Scientist: The target is Peptidase M23 from Amycolatopsis, possibly a single domain of it: MSAHFLRKTVAAGAALAAVATGLVATAGTAGATETIDNTCPRLYFCLYYNSNRAGAIATFFNRDANFADDYFAGSGAGRGQVVKNNAASAQNNQTGLEAWVWFNSNFGGAHDVVLRSNWRNLTATYNENASFDWHS

The starting design is a 76-residue minibinder: QPKLSEKELQEWVADVLEVQGVDPKKIKKAFKKLPKNPKLKSLFKKIGKEVDKIHSGDFSPELMSLFKQVIQVVEN

A model of the two together, with the target as the first chain:
Amino acid sequence: MSAHFLRKTVAAGAALAAVATGLVATAGTAGATETIDNTCPRLYFCLYYNSNRAGAIATFFNRDANFADDYFAGSGAGRGQVVKNNAASAQNNQTGLEAWVWFNSNFGGAHDVVLRSNWRNLTATYNENASFDWHS
Amino acid sequence: QPKLSEKELQEWVADVLEVQGVDPKKIKKAFKKLPKNPKLKSLFKKIGKEVDKIHSGDFSPELMSLFKQVIQVVEN
Repeated sequence: MSAHFLRKTVAAGAALAAVATGLVATAGTAGATETIDNTCPRLYFCLYYNSNRAGAIATFFNRDANFADDYFAGSGAGRGQVVKNNAASAQNNQTGLEAWVWFNSNFGGAHDVVLRSNWRNLTATYNENASFDWHS
Repeated sequence: QPKLSEKELQEWVADVLEVQGVDPKKIKKAFKKLPKNPKLKSLFKKIGKEVDKIHSGDFSPELMSLFKQVIQVVEN
């Protein structure tokens, strides 16, 4: 790993990311020749470009009112693209709060709930997601 | 979702402190003494109340302040 695109490994969860790249690494696994595991850091909320936590990752510790200035990072499909209206699935590694993903910026419109310590494919906000906040 | 139990709240607070860089051994030592530490007990009660208020928001400044106070107790 010659470069860190983010200091996201500052959170402990990302440091555990390793992908065995046996035979498929050079021919491309779904989502990753040279894949780095896009692990959601502990206590963070994470959005993924593709369903089933596939593709590039965006990570958030605090609520975010507008994804328009956030970009997918890590590796895989969607890396470098804006997060706004572009996330398909989510992982909530927060153990104390659930995360609500919103259709509109500033926590408005339809929403999907991602329960504590759980993940899901987005539905009401599938590729139509602009903000997220924490709820007890 | 239901409120965090006292055990879940304690585990969550420990997790937050660890992510903030507090030594897990110091956290375990301090929280083992929780029944005998009135300051820490009071802080946990206040944290529980602040968490219960989160219904469209973020880690409030009050909640963040309470975490800082727990860190001070843990690290002395």

Where do they meet?

Colleague: The binder's first helix lies against target R42, L43 and the Q94 to G96 loop. The end of its third helix and the following loop meet target F61 to R63, L97 and W134 to S136, while its N-terminus reaches target R116. All structures and binding effects here are computed, and none is measured.

Scientist: What does the first trial, F to I at binder position 59, do?

Colleague: Computed binding goes up. Binder F59 packs against target F61 and L97. Isoleucine keeps both, reaches W134 and adds a backbone hydrogen bond to N62, so a compact, branched side chain may fit this hydrophobic patch better. This becomes the working design.

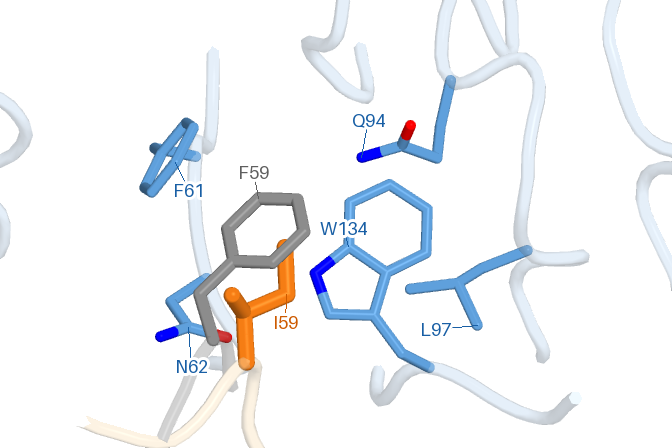
F to I at position 59 near target F61, N62, L97 and W134, with the old side chain gray, the new one orange and target residues blue. In every panel, a dashed line is a polar contact in that particular model; some don't hold up in repeat predictions, and the text doesn't count them.

Scientist: And I to A at position 59?

Colleague: It is predicted to be strongly deleterious, with no reliable placement of the binder. Alanine is probably too small to span target F61, L97 and W134. I59 stays.

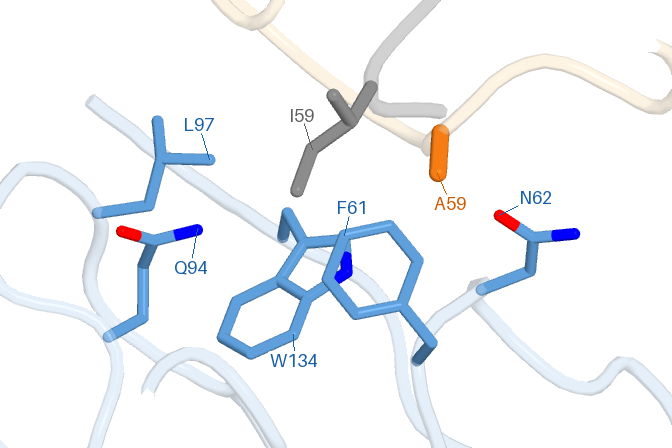
I to A at position 59, near target F61, L97 and W134.

Scientist: What about V to L at position 19, Q to N at 20, I to Q at 54 and S to A at 56?

Colleague: Computed binding falls sharply, and no convincing complex forms. Glutamine puts a polar group where binder I54 packs on target L97 and W134, and alanine cannot make serine's hydrogen bond to target D133. Either could matter, and the set is dropped.

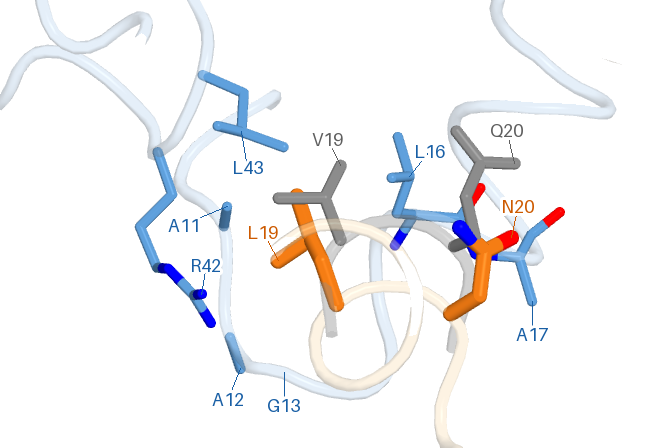
V to L at position 19 and Q to N at 20, near target L16, R42 and L43.

Scientist: Suppose we take L to Y at position 4, E to F at 18, D to Y at 52 and S to M at 56.

Colleague: That is predicted to impair binding severely, leaving the pose uncertain. Binder E18's salt bridge to target R42 and S56's hydrogen bond to target D133 both lose their polar groups, though neither loss is tested alone.

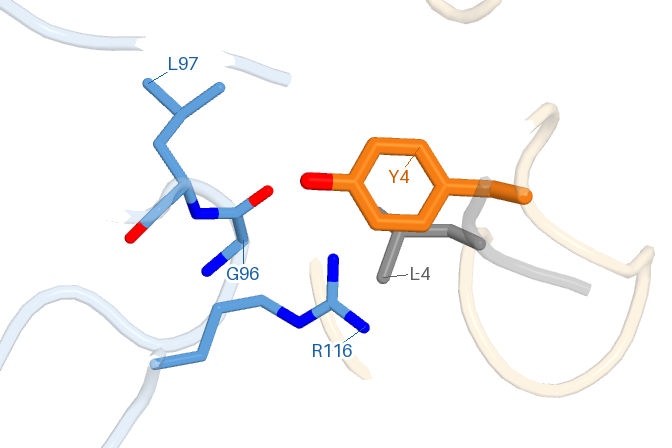
L to Y at position 4 on the earlier pose, near target G96, L97 and R116.

Scientist: How about I to E at position 54, G to A at 57 and D to S at 58?

Colleague: The modelled interface deteriorates badly, with no dependable pose. A charge replaces hydrophobic binder I54, and D58's salt bridge to target R63 is forfeited. Alanine might also strain the loop where G57 pairs with target W134's backbone.

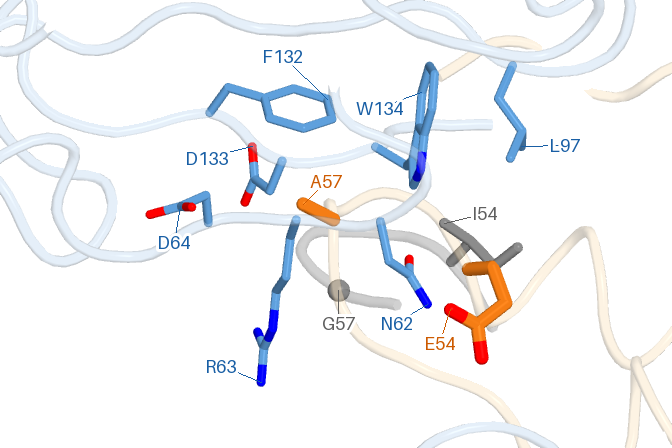
G to A at position 57 and I to E at 54 on the earlier pose, near target R63, L97 and W134.

Scientist: Next come L to V at position 4, H to Q at 55 and I to V at 59.

Colleague: This variant is predicted to bind much more weakly and finds no clear seat. Shorter side chains may loosen binder position 4 against target G96 and R116, and position 59 against F61, L97 and W134, but the mutations cannot be separated.

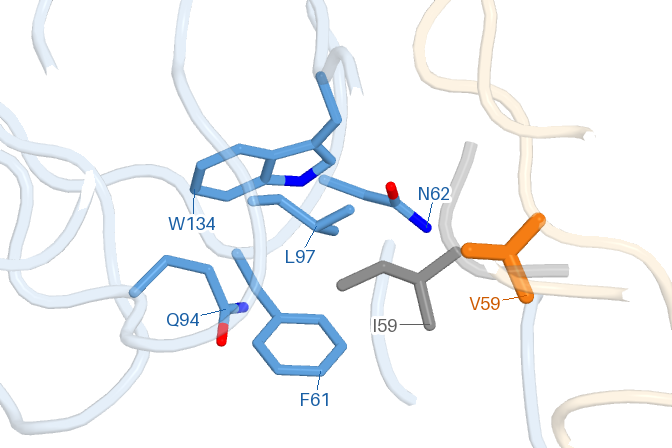
I to V at position 59 on the earlier pose, near target F61, L97 and W134.

Scientist: What follows from Q to Y at position 1, D to T at 52 and S to R at 56?

Colleague: Computed binding goes far down, and the binder's position is unresolved. Binder Q1 hydrogen-bonds to target R116's backbone and S56 to target D133. Arginine could complement that aspartate but may be too long. The working design still carries only I59.

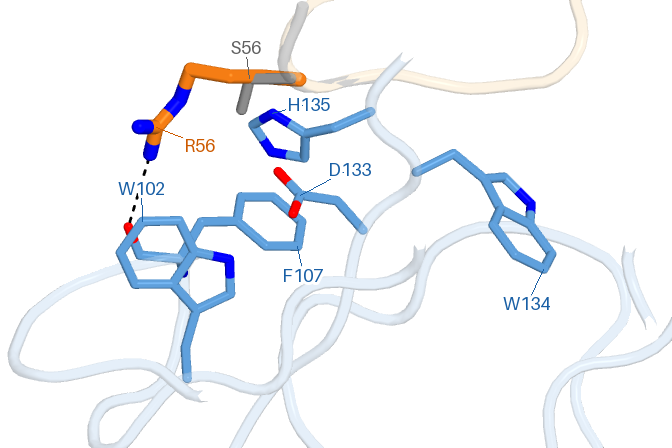
S to R at position 56, near target W102, D133 and H135.

Scientist: And W to Y at position 12?

Colleague: It is predicted to be beneficial. Binder W12 hydrogen-bonds to target Q94 and packs along Q94 to L97, whereas tyrosine rests only on T95 and G96. Elsewhere, binder E8 gains a salt bridge to target R116, and S56 pairs with target W134's backbone. The smaller ring may let the binder settle differently. Y12 is carried forward.

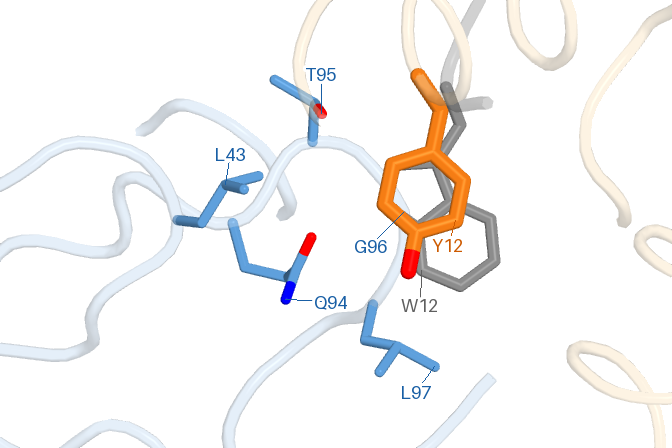
W to Y at position 12, near target Q94, T95 and G96.

Scientist: Now take Q to N at position 1, Y to A at 12, E to R at 18 and I to L at 59.

Colleague: These are predicted to be highly deleterious, and no trustworthy pose emerges. Alanine removes the ring lying on target T95 and G96, while arginine replaces a salt bridge to target R42 with likely repulsion. Leucine's own effect is unknown.

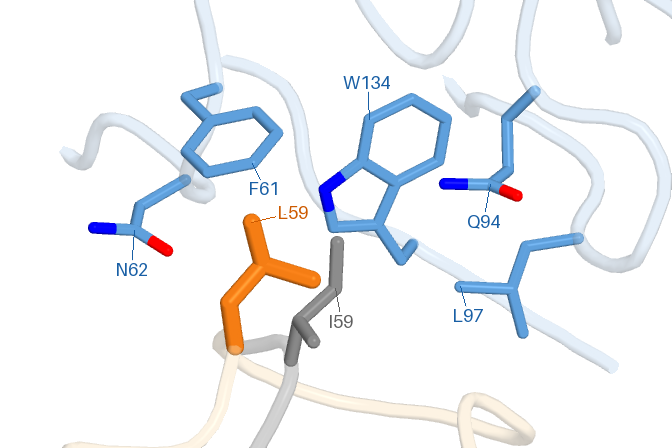
I to L at position 59, near target F61, L97 and W134.

Scientist: What of E to Y at position 8, V to A at 16, D to E at 58 and I to P at 59?

Colleague: Computed binding drops steeply, without a settled complex. The set removes the charge facing target R116 and trims the side chain on target L43. Proline also lacks a backbone NH, which could disrupt bonding to target N62.

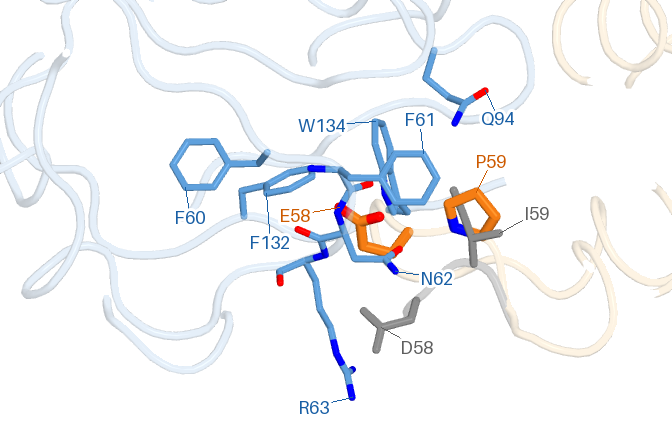
I to P at position 59 and D to E at 58 on the earlier pose, near target F61, N62 and R63.

Scientist: Then Q to D at position 1, D to E at 15, P to K at 38 and S to H at 56?

Colleague: The modelled interface improves. Binder H56 keeps serine's hydrogen bonds and adds packing against target W102 and H135. The longer E15 retains the salt bridge to target R42 and reaches L43, though a hydrogen bond to T95 goes. Binder D1 and K38 make no steady contact. The added packing may explain the gain, and all four join the working design.

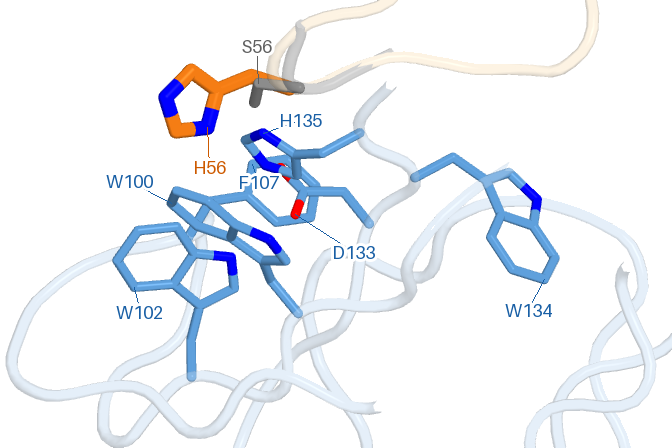
S to H at position 56, near target W102, D133 and H135.

Scientist: What does H to D at position 56 do?

Colleague: It is predicted to impair binding greatly. Only the backbone hydrogen bond to target R63 survives, as contacts with W102 and D133 through H135 vanish. Aspartate is probably repelled by target D133, so H56 stays.

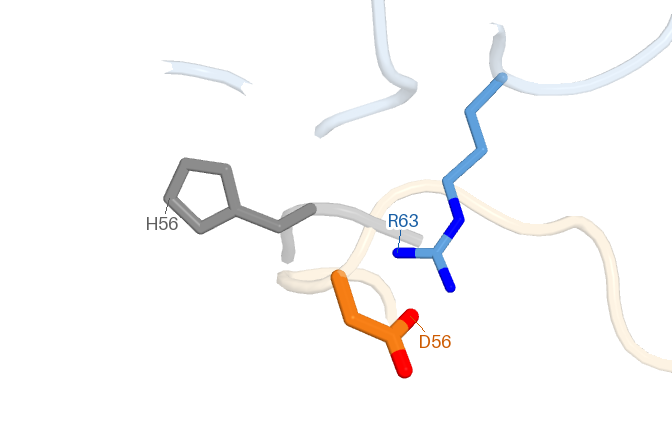
H to D at position 56, with target R63.

Scientist: Consider A to I at position 30, S to K at 42 and H to P at 55.

Colleague: Computed binding goes down heavily, and the binder cannot be placed with confidence. Binder A30 and S42 have no steady target contact, and H55 only grazes target W134 to S136, so contacts don't explain it.

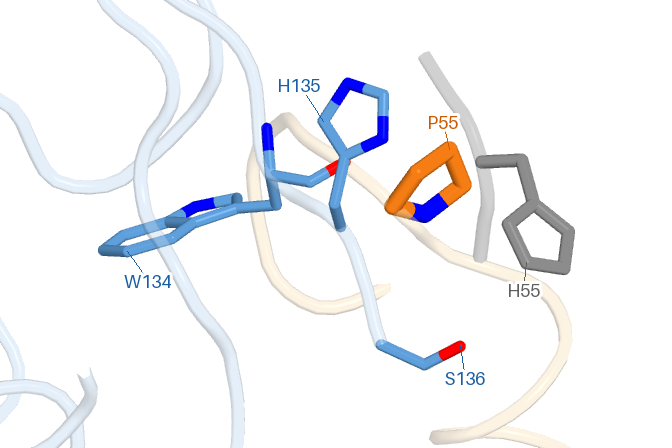
H to P at position 55 on the earlier pose, near target W134, H135 and S136.

Scientist: And P to R at position 2, I to V at 54 and H to P at 55?

Colleague: That combination is predicted to bind more tightly and becomes the working design. Binder P55 packs on target H135, and V54 still covers L97 and W134 but loses its bonds to S136. Binder R2 now bonds to S136 through the backbone, despite lying near positive target R116, and D1 engages H135 and S136. Binder H56 leaves target W102. No mutation earns the credit alone, but proline at 55 is evidently tolerated here.

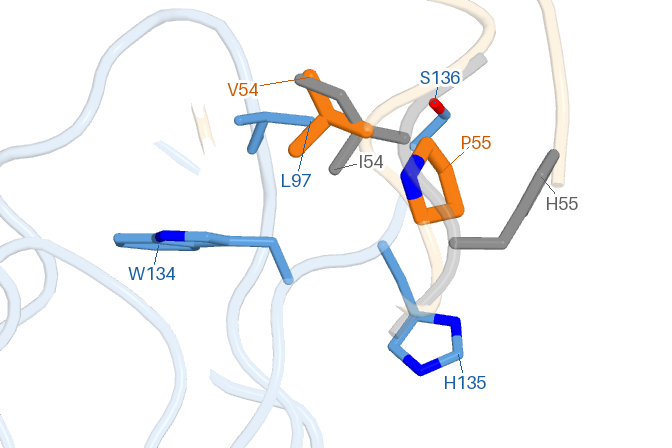
I to V at position 54 and H to P at 55, near target L97, W134 and H135.

Scientist: What about D to Q at position 1, R to S at 2, L to M at 4 and D to N at 58?

Colleague: The modelled interface deteriorates markedly. The binder's N-terminus loses its hydrogen bonds to target H135 and S136. Neutral N58 bonds to target N62 but gives up the R63 salt bridge. These losses plausibly outweigh M4's packing on target G96.

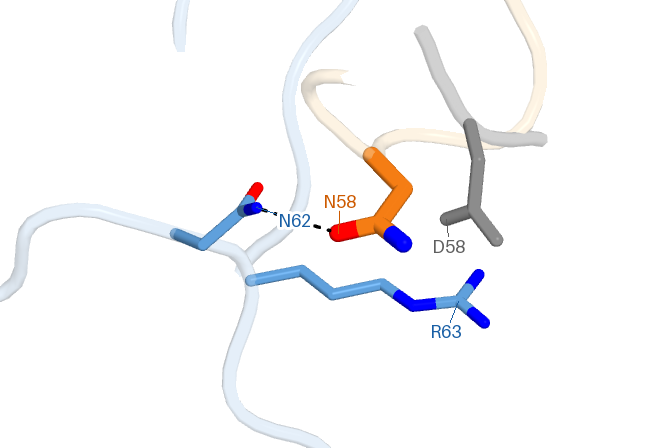
D to N at position 58, near target N62 and R63.

Scientist: Next are E to L at position 15, V to W at 54, D to E at 58 and I to G at 59.

Colleague: They are predicted to be very deleterious, and the binder changes pose. Its L15 leaves target R42 for the F61, L97 and W134 patch that I59 covered. Binder W54 has no steady contact, while E58 and G59 move to target S117. Stripping I59's side chain may contribute.

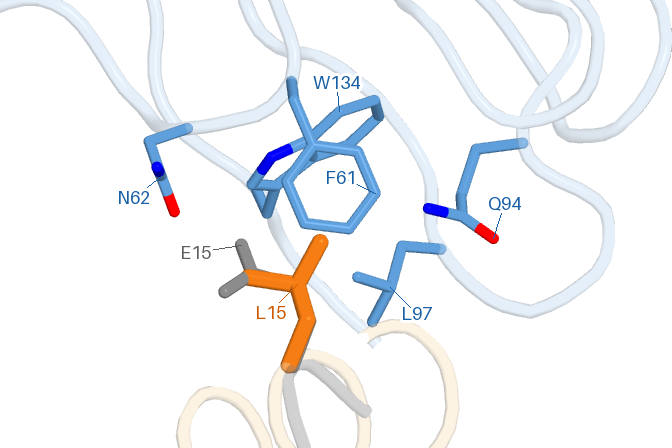
E to L at position 15, near target F61, L97 and W134.

Scientist: And D to N at position 1, V to E at 19, V to N at 51 and P to H at 55?

Colleague: Computed binding plunges, with no credible docking. Glutamate could pair with target R42, but it brings charge to where binder V19 packs on L43. Mutations at binder D1 and P55 may also disturb contact with target H135.

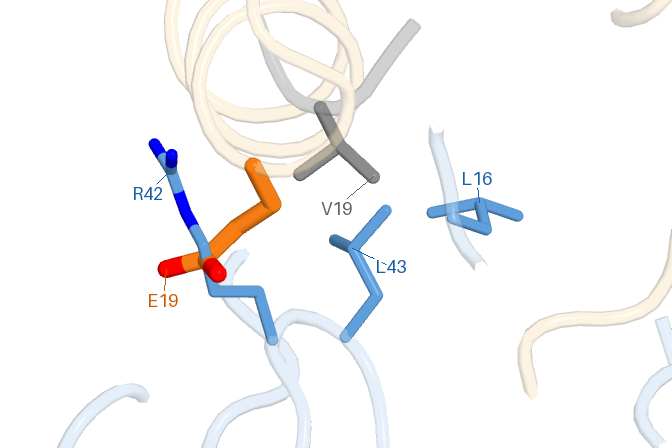
V to E at position 19 on the earlier pose, near target L16, R42 and L43.

Scientist: What happens with Y to W at position 12?

Colleague: It is predicted to bind far more weakly. Tryptophan keeps the packing on target T95 and G96, hydrogen-bonds to Q94 instead of packing on it, and backbone bonds appear elsewhere. The contacts don't explain the drop, but tyrosine is favored in both comparisons.

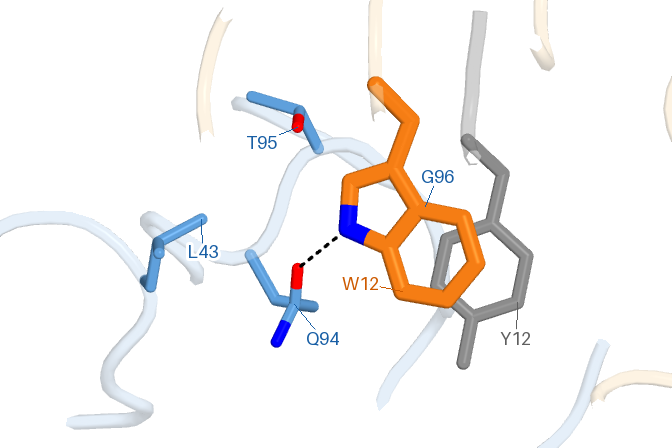
Y to W at position 12, near target Q94, T95 and G96.

Scientist: Which design is best overall?

Colleague: The working design, with D1, R2, Y12, E15, K38, V54, P55, H56 and I59. Its modelled interface is confident, and it is predicted to bind much more tightly than the start: DRKLSEKELQEYVAEVLEVQGVDPKKIKKAFKKLPKNKKLKSLFKKIGKEVDKVPHGDISPELMSLFKQVIQVVEN

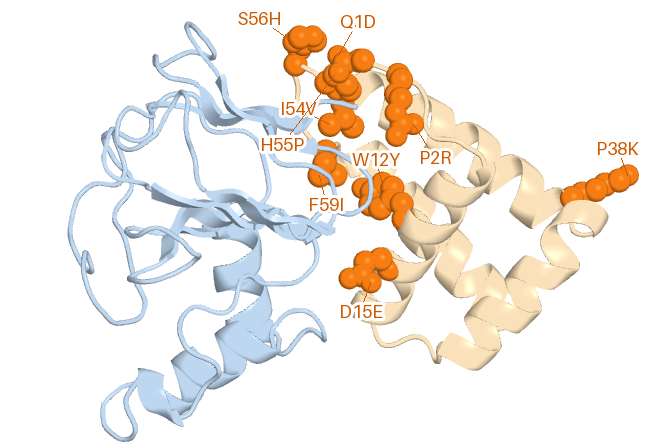
The final complex, with the target pale blue, the binder pale orange and side chains that differ from the start as orange spheres.

Scientist: So what does this target want from a binder?

Colleague: The predictions favor hydrophobic cover for target F61, L97 and W134, with isoleucine at binder position 59 and a branched aliphatic residue at 54. They favor tyrosine at 12 against target Q94 to G96, and histidine at 56 near target D133. Single mutations argue against alanine or phenylalanine at 59, tryptophan at 12 and aspartate at 56.

With less direct support, they favor acids at binder 15 and 18 for target R42 and at 58 for R63, valines at 16 and 19 on L43, and D1 and P55 beside target H135. Variants that remove those charges or put polar groups on the hydrophobic patches fare poorly in the predictions, though always alongside other mutations.